# Substitutions in an antibody Fv directed at a bacterial NIPSNAP domain-containing protein

The target is a bacterial NIPSNAP domain-containing protein, or possibly one domain of it: MDLSAIVQDIHRLNHQLELFERKYGVMSYTFYESYISGEEPGNDAWVLDFEKWAGLYEVWRDRQQAYEDAVQHIREEQPSLSKVIQAVAA

The starting Fv, numbered sequentially along each chain: VH: QVKLVESGGGVVQPGRSLRLSCEASGFPFDVPALHWVRQAPGKGLEWVAVIFLFVDLDYYADSVKGRFTISRDNSKNTVFMQMDSLRAEDTAVYYCHRRPLKLLRFLDYWGQGTLVTVSS VL: DIQMTQSPSTLSASVGDRVTITCRASQFIDDRLAWYQQKPGKAPKLLIYKATTLQSGVPSRFSGSGSETHFTLTISSLQPDDVATYYCQELGPTSSTFGQGTKVEIK

Computed backbone of the complex, before any changes:
């Protein structure tokens, strides 16, 4: 289990998602809900950006689930936050 | 116009290393993902790895994790796969593959493949 | 890891027959499924993505159905050009699994 690697991946993804959020003025979940429901980009110049943004968000969701699963596994063996932190530091 | 070309295959002994290349042309190199897929002779397709070119993340199938490493050279629009500690079961044609994200049109591109043979 | 179970392994049919190939996922994958056609000596070619969406340039006799864990590729009227091996693929963003393939032959 490599919880720190998952956390680092999430931070890299958050940074990239934030860049799109600032560029387009909406939060990623709002963008994603509309985009995945079938809304086409309103401007041809957005097509590649929206594909990158949606792909990033899907990877981000996957990494969030991996984090939750890893924490759940650790909590079954190490029921305190201190023990989880110690396991990551080792 | 979009083209993927693999190279670097060959015959090597077990335990040795080999580096594959996938050169991309005809599209922006910073697209969401590039995959490696392999096919052992007479067998089915097996997903091997992915690199997300614009966020520097990569993930591997359990069968190759710790032995295979993806890297890239953006100046050459090329992705590399370093294959260490090769085993007989790594014998396959290796494809680089750009596949659709859920909503992106026209992104299914495969290279022609490069053969890796691991035998004594 | 997600297991993808594809059936049948081999299928023989006559020109004009309706052909059905199935793929089962070991867990929920929503619509994250693609179908590929591969002819000998060639790289695979995408037919269907998002479980049911036909790729541009693919003949309309191909269709995909299903969701969640059970998926079907149908060829409504088999043609000689359709002799190939077909694969389903679960499309996870950080991992992926192919079915073991279905070889389609003409009697």
């Amino acid at each position: 289990m490599d919880l720190s690697a998952i956390v680092q991946d999430i931070h890299r993804l958050n940074h990239q998602l934030e860049l799109f959020e600032r560029k387009y003025g909406v939060m990623s979940y709002t963008f994603y809900e509309s985009y995945i429901s079938g809304e086409e980009p309103g401007n041809d110049a957005w097509v590649l950006d929206f594909e990158k943004w949606a792909g990033l968000y899907e990877v981000w969701r996957d990494r969030q689930q991996a984090y939750e699963d890893a924490v759940q596994h650790i909590r079954e063996e190490q029921p305190s936050l201190s023990k989880v932190i110690q396991a990551v530091a080792a | 116009q979009v083209k993927l070309v693999e190279s670097g295959g060959g015959v090597v002994q077990p335990g040795r290393s080999l580096r594959l290349s996938c050169e991309a042309s005809g599209f922006p190199f910073d697209v969401p993902a590039l995959h490696w897929v392999r096919q052992a002779p007479g067998k089915g397709l097996e997903w091997v790895a992915v690199i997300f070119l614009f966020v520097d993340l990569d993930y591997y199938a359990d069968s190759v994790k710790g032995r295979f490493t993806i890297s890239r050279d953006n100046s050459k629009n090329t992705v590399f796969m370093q294959m260490d500690s090769l085993r007989a079961e790594d014998t396959a044609v290796y494809y680089c593959h750009r596949r659709p994200l859920k909503l992106l049109r026209f992104l299914d591109y495969w290279g022609q493949g490069t053969l890796v043979t691991v035998s004594s | 890891d997600i297991q993808m179970t594809q059936s049948p392994s081999t299928l023989s049919a006559s020109v004009g027959d309706r052909v059905t190939i199935t793929c089962r996922a070991s867990q929920f994958i929503d619509d994250r499924l693609a179908w590929y056609q591969q002819k000998p000596g060639k790289a695979p070619k995408l037919l269907i993505y998002k479980a049911t969406t036909l790729q541009s340039g693919v003949p309309s006799r191909f269709s995909g159905s299903g969701s969640e864990t059970h998926f079907t590729l149908t060829i409504s009227s088999l043609q000689p050009d359709d002799v190939a091996t077909y694969y389903c693929q679960e499309l996870g963003p950080t991992s992926s699994t192919f079915g073991q393939g279905t070889k389609v032959e003409i009697k």

All structures and effects described here are computed predictions, not measurements, and real binding may differ.

## 1. Heavy-chain Asp30

The first trial puts glycine in place of heavy-chain Asp30, which forms a salt bridge with target Lys52. The change leaves predicted affinity about the same, and the starting design remains the parent. Gly30 only grazes target Leu48 and Lys52, so the bridge appears dispensable.

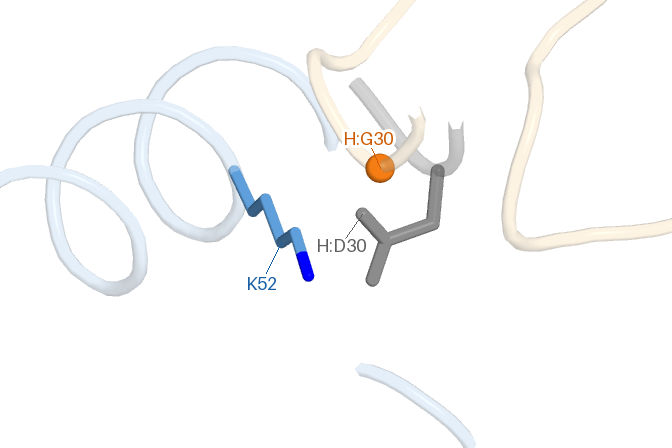
Glycine (orange) in place of heavy-chain Asp30 (gray), with target Lys52 in blue. These views use one predicted model apiece and draw its polar contacts as dashes; a bond that most other predictions lack is treated as absent in the text.

## 2. Heavy-chain Asp56 and Leu104

Alanine replaces heavy-chain Asp56, whose backbone hydrogen-bonds to target Arg12, and valine replaces heavy-chain Leu104, which rests against target Glu51. The pair is predicted to make the binder neither tighter nor looser, and is not kept. Ala56 retains the backbone bond, which needs no particular side chain. Val104 has no stable contact with the target, at little apparent cost.

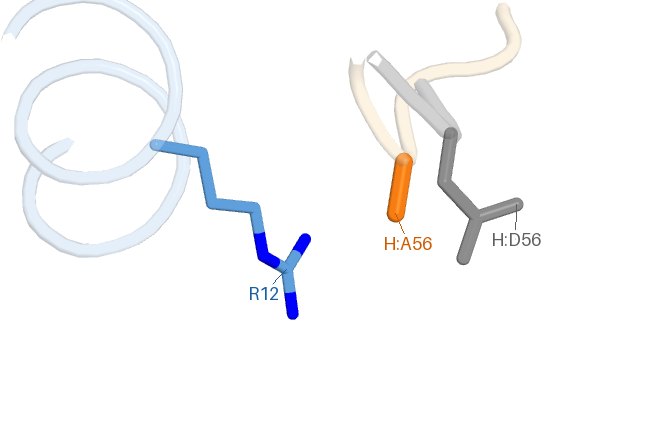
Alanine in place of heavy-chain Asp56, with target Arg12.

## 3. Heavy-chain Asp30 and Tyr59

Consider asparagine in place of heavy-chain Asp30, the partner of target Lys52, with leucine in place of heavy-chain Tyr59, which hydrogen-bonds to target Asp9 and lies against Arg63. Together they worsen modelled binding, and the parent stands. Asn30 loses the salt bridge and merely brushes target Leu48, while Leu59 keeps Arg63 but loses Asp9. This trial alone cannot apportion the cost.

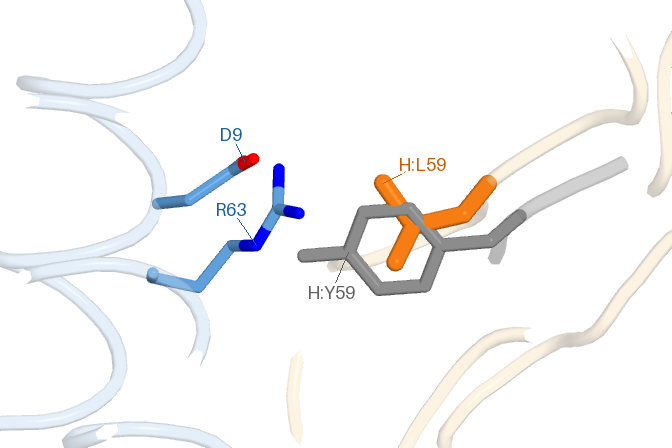
Leucine in place of heavy-chain Tyr59, with target Asp9 and Arg63.

## 4. Heavy-chain Tyr59

When leucine in place of heavy-chain Tyr59 is applied alone, at the site touching target Asp9 and Arg63, binding is expected to weaken. Leu59 still meets Arg63, and light-chain Thr94 gains contact with target Val59, but leucine cannot hydrogen-bond to Asp9. Losing the tyrosine is probably enough to explain the previous trial, and the parent keeps it.

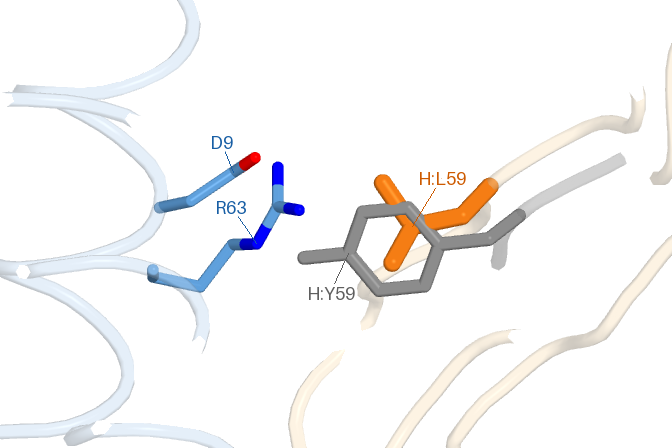
Leucine as the sole substitution, in place of heavy-chain Tyr59, with target Asp9 and Arg63.

## 5. Heavy-chain Leu103 and Leu104

Tyrosine takes the place of heavy-chain Leu103, which grazes target Tyr35, and histidine that of heavy-chain Leu104, which contacts target Glu51. These changes do not appreciably alter predicted affinity and are set aside. Tyr103 only skims target Ile36, as His104 does Tyr35, suggesting that neither ring finds a close fit.

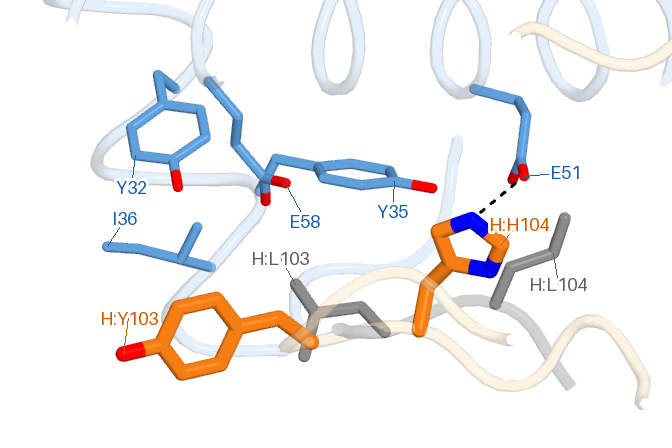
Tyrosine and histidine in place of heavy-chain Leu103 and Leu104, with the parent overlaid on the new pose near target Tyr35, Ile36 and Glu51.

## 6. Heavy-chain Tyr59

Glutamate goes in place of heavy-chain Tyr59, the neighbour of target Asp9 and Arg63. The result is a predicted looser binder, which is not adopted. Glu59 forms a salt bridge with Arg63, but the Asp9 bond disappears, and light-chain Thr94 leaves target Asp62 while gaining Val59. A complementary charge seems a poor exchange for the ring and its hydroxyl.

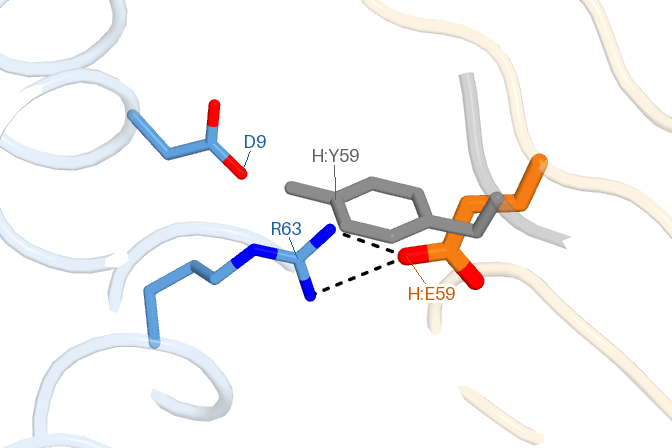
Glutamate in place of heavy-chain Tyr59, with target Asp9 and Arg63.

## 7. Heavy-chain Leu104 and Arg105

Consider histidine in place of heavy-chain Leu104, which leans on target Glu51, and lysine in place of heavy-chain Arg105, which forms a salt bridge with target Glu40. These tend to leave modelled binding alone, so the parent is unchanged. Lys105 has no lasting contact, but His104 now touches and hydrogen-bonds to Glu40, perhaps compensating.

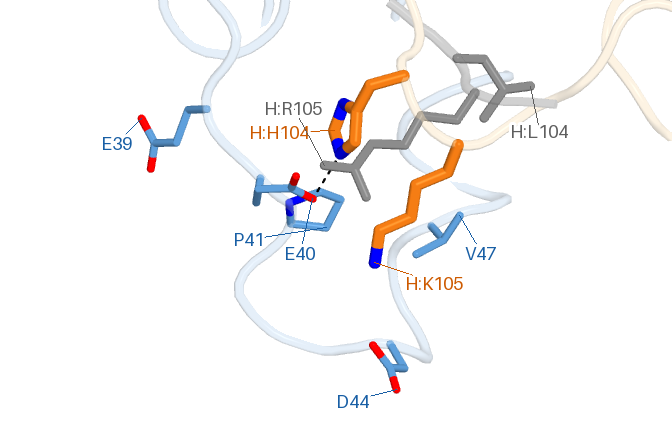
Histidine and lysine in place of heavy-chain Leu104 and Arg105, with the parent overlaid on the new pose near target Glu39, Glu40 and Pro41.

## 8. Heavy-chain Leu101

Heavy-chain Leu101 sits against target Gly55. When valine is put in its place, binding is expected to strengthen, and this variant becomes the parent. Val101 lies against target Glu51 instead. The gain may reflect better seating of the CDR-H3 loop beside Glu51, though the contacts do not settle this.

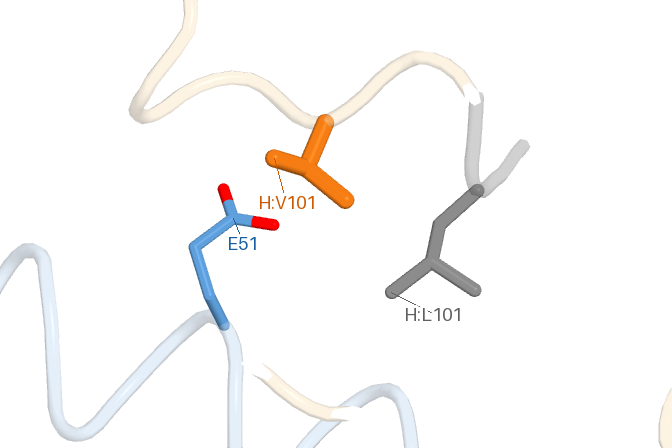
Valine in place of heavy-chain Leu101, with the former parent overlaid on the new pose beside target Glu51.

## 9. Heavy-chain Val55

Leucine replaces heavy-chain Val55, which contacts target Gln16. Computed affinity is essentially unaltered, and valine stays. Leu55 reaches target Leu56 as well as Gln16, so the site seems to accept a larger hydrophobic group without rewarding it.

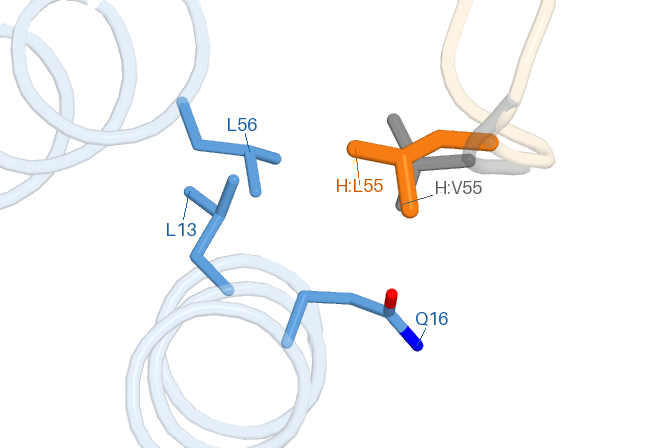
Leucine in place of heavy-chain Val55, with target Leu13, Gln16 and Leu56.

## 10. Heavy-chain Pro28

Alanine in place of heavy-chain Pro28, which rests on target Leu48, is predicted to make the binder neither tighter nor looser, and is not retained. Ala28 has no steady partner, and heavy-chain Asp30 trades its Lys52 salt bridge for contact with Leu48. Heavy-chain Phe54 loses target Leu56, while heavy-chain Pro32 gains target Gly55. Such shifts may roughly cancel.

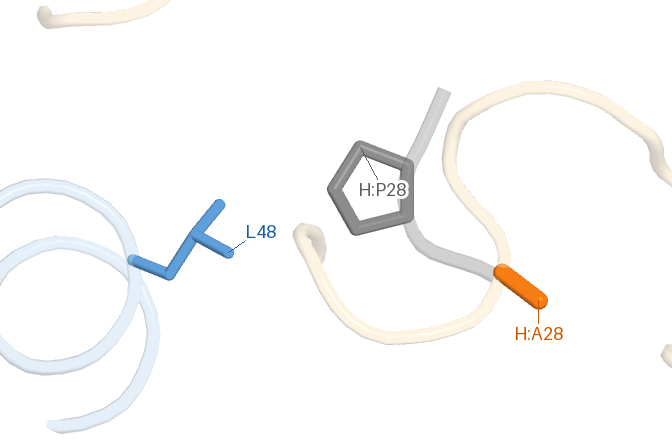
Alanine in place of heavy-chain Pro28, with target Leu48.

## 11. Heavy-chain Asp56 and Tyr59

Consider glutamate in place of heavy-chain Asp56, which in this parent only brushes target Arg12, and aspartate in place of heavy-chain Tyr59, which engages target Asp9 and Arg63. The combination worsens predicted binding and is dropped. The Glu56 backbone bonds to Arg12, but Asp59 loses Asp9 and scarcely reaches Arg63, and light-chain Thr94 loses its hydrogen bonds to target Asp62 and Arg63. The earlier single substitutions point to the missing tyrosine as the likelier cause.

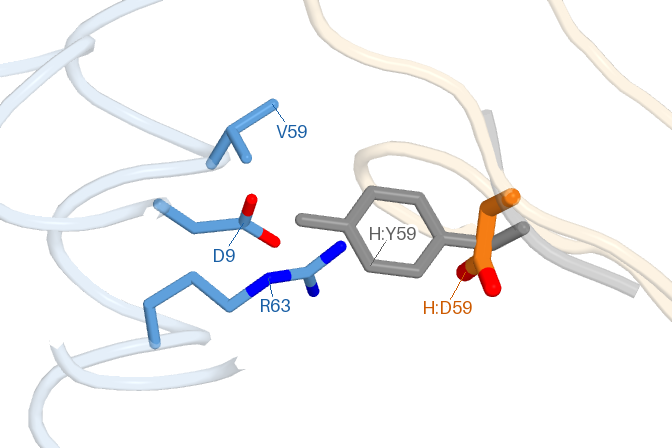
Aspartate in place of heavy-chain Tyr59, with target Asp9, Val59 and Arg63.

## 12. Heavy-chain Leu57 and Leu103

Asparagine replaces heavy-chain Leu57, which nestles against target Asp9, Arg12 and Leu13, and glutamate replaces heavy-chain Leu103, now against target Glu51. When both are applied, predicted binding weakens sharply, and the parent stands. The complex is too uncertain for new contacts to be read. Asparagine may forfeit hydrophobic packing, and glutamate may repel Glu51, but the effects cannot be separated.

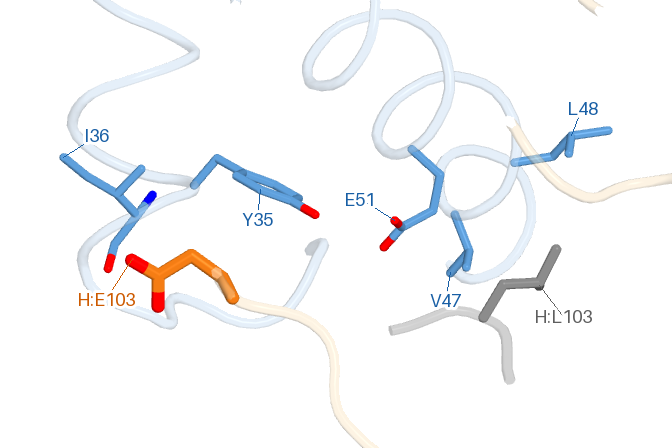
Glutamate in place of heavy-chain Leu103, with the variant overlaid on the parent's pose near target Tyr35, Ile36 and Glu51.

## 13. Heavy-chain Pro32

Phenylalanine goes in place of heavy-chain Pro32, which lightly touches target Glu51 and Gly55. The change increases predicted affinity and is carried forward. Phe32 presses against Glu51, while heavy-chain Phe54 gains target Gly55 and heavy-chain Val55 gains target Leu13. The larger ring plausibly fills space and helps the neighbouring CDR-H2 loop settle.

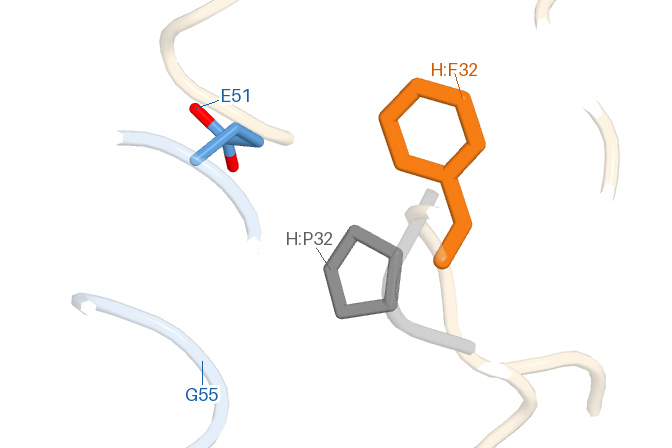
Phenylalanine in place of heavy-chain Pro32, with target Glu51 and Gly55.

## 14. Heavy-chain Val31

Heavy-chain Val31 contacts target Leu48, Glu51 and Lys52. Alanine in its place gives a binder expected to be about as tight as the parent, which keeps valine. Ala31 gives up Glu51 but holds Leu48 and Lys52, so a methyl group apparently suffices here.

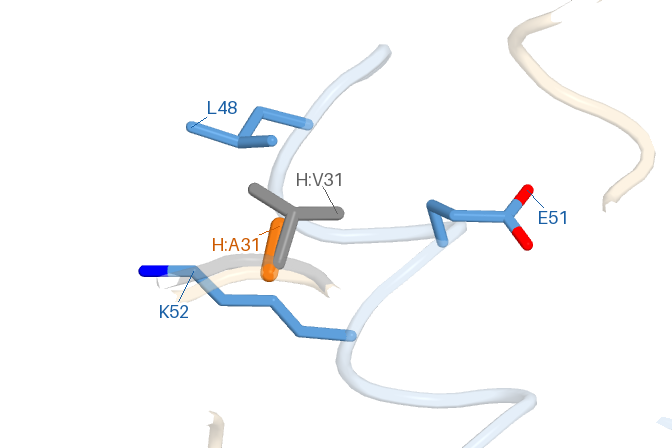
Alanine in place of heavy-chain Val31, with target Leu48, Glu51 and Lys52.

## 15. Heavy-chain Val55

Consider threonine in place of heavy-chain Val55, which now lies among target Arg12, Leu13 and Leu56. It greatly worsens modelled binding and is rejected. Thr55 hydrogen-bonds to target Gln16 but loses the packing that valine provides. Since threonine resembles valine in shape, and leucine is tolerated in an earlier parent, the likely problem is a polar hydroxyl facing the target's leucines.

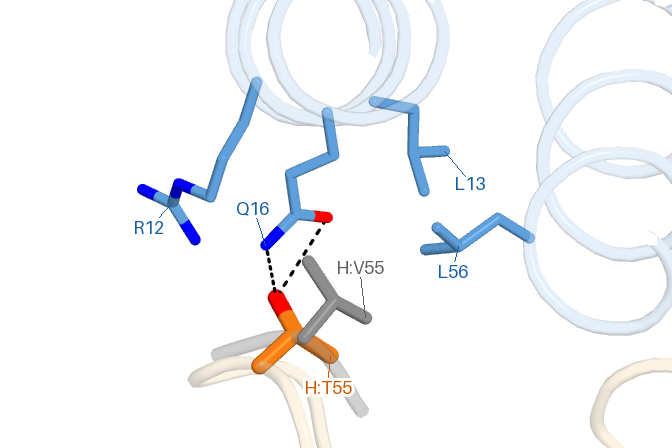
Threonine in place of heavy-chain Val55, with target Arg12, Leu13, Gln16 and Leu56.

## 16. Heavy-chain Val101 and light-chain Lys50

Arginine replaces heavy-chain Val101, which by now only grazes target Glu51, and threonine replaces light-chain Lys50, which has no stable target contact. With both applied, binding is predicted to strengthen, and the variant becomes the parent.

Arg101 forms salt bridges with target Glu51 and Glu58, lies along Glu51, and hydrogen-bonds to that residue's backbone and to target Tyr35. Heavy-chain Lys102 gains contact with target Ile36 and a backbone bond to Glu51, while light-chain Thr50 stays unengaged. A long cation suits this acidic patch and is the likelier contributor, although neither substitution is tested alone.

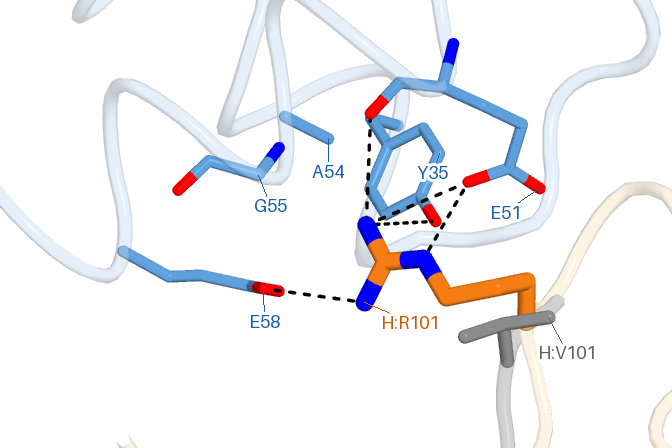
Arginine in place of heavy-chain Val101, with target Tyr35, Glu51 and Glu58.

## 17. Light-chain Pro93

Histidine takes the place of light-chain Pro93, which sits against target Asp62. The change has little effect on predicted affinity, and proline stays. His93 touches target Glu58 as well as Asp62 but forms no hydrogen bond or salt bridge, which may be why it adds so little.

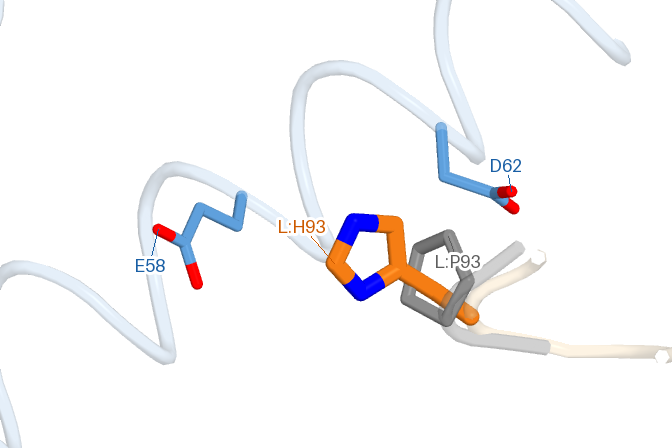
Histidine in place of light-chain Pro93, with target Glu58 and Asp62.

## 18. Heavy-chain Leu57

Tyrosine in place of heavy-chain Leu57, which contacts target Asp9 and Leu13, is predicted to make a looser binder, and is not kept. Tyr57 preserves that packing, adds target Arg12, and hydrogen-bonds to the side chain and backbone of Asp9. These contacts do not explain the decline, though the bulkier, more polar ring may fit less comfortably.

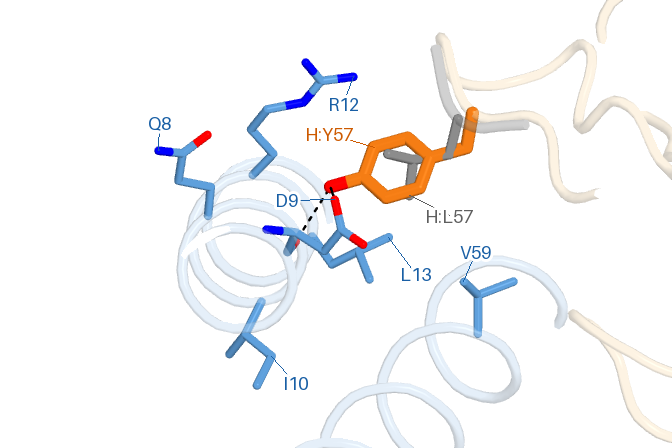
Tyrosine in place of heavy-chain Leu57, with target Asp9, Arg12 and Leu13.

## The final design and the target's preferences

The best design is the variant from trial 16: VH: QVKLVESGGGVVQPGRSLRLSCEASGFPFDVFALHWVRQAPGKGLEWVAVIFLFVDLDYYADSVKGRFTISRDNSKNTVFMQMDSLRAEDTAVYYCHRRPRKLLRFLDYWGQGTLVTVSS VL: DIQMTQSPSTLSASVGDRVTITCRASQFIDDRLAWYQQKPGKAPKLLIYTATTLQSGVPSRFSGSGSETHFTLTISSLQPDDVATYYCQELGPTSSTFGQGTKVEIK

It carries phenylalanine in place of heavy-chain Pro32, arginine in place of heavy-chain Leu101 and threonine in place of light-chain Lys50. Its interface is confidently modelled, and its predicted binding is far better than that of the starting design.

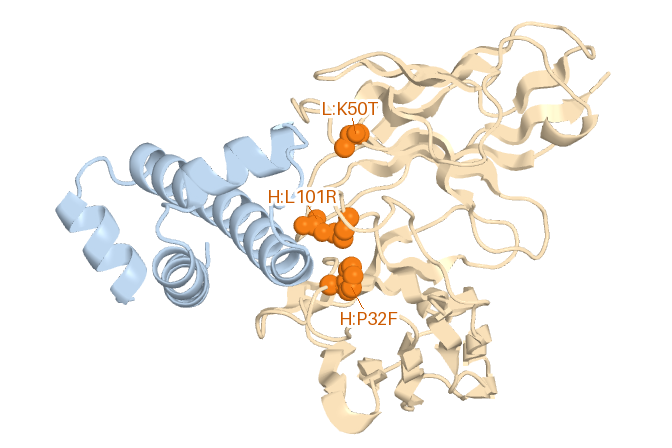
The final complex, with the target pale blue, the binder pale orange and the side chains that differ from the start as orange spheres.

The predictions favor a hydrophobic CDR-H2 against the target's helices. Heavy-chain Phe52 and Phe54, neither of them varied, together cover target Gly55, Leu56 and Val59. Heavy-chain position 55 suits valine or leucine, and position 57 does best with leucine, beside target Leu13. Heavy-chain Tyr59, spanning target Asp9 and Arg63, outperforms every replacement tried.

Around target Glu51 and Glu58, the predictions favor heavy-chain Arg101, tested only alongside light-chain Thr50, with heavy-chain Lys102, Leu103 and Leu104 packing nearby. Heavy-chain Phe32 is also favored, although its direct contact with Glu51 is not evident in the final complex. Light-chain Thr94 supplies hydrogen bonds to target Asp62 and Arg63. Heavy-chain positions 28, 30, 31, 56, 104 and 105 and light-chain position 93 appear more forgiving.

The predictions argue against a polar residue at heavy-chain 55, tyrosine at 57, leucine or an acid at 59, and the pairing of Asn57 with Glu103. On this surface, a new hydrogen bond or salt bridge is not expected to repay the loss of a well-fitted side chain in CDR-H2.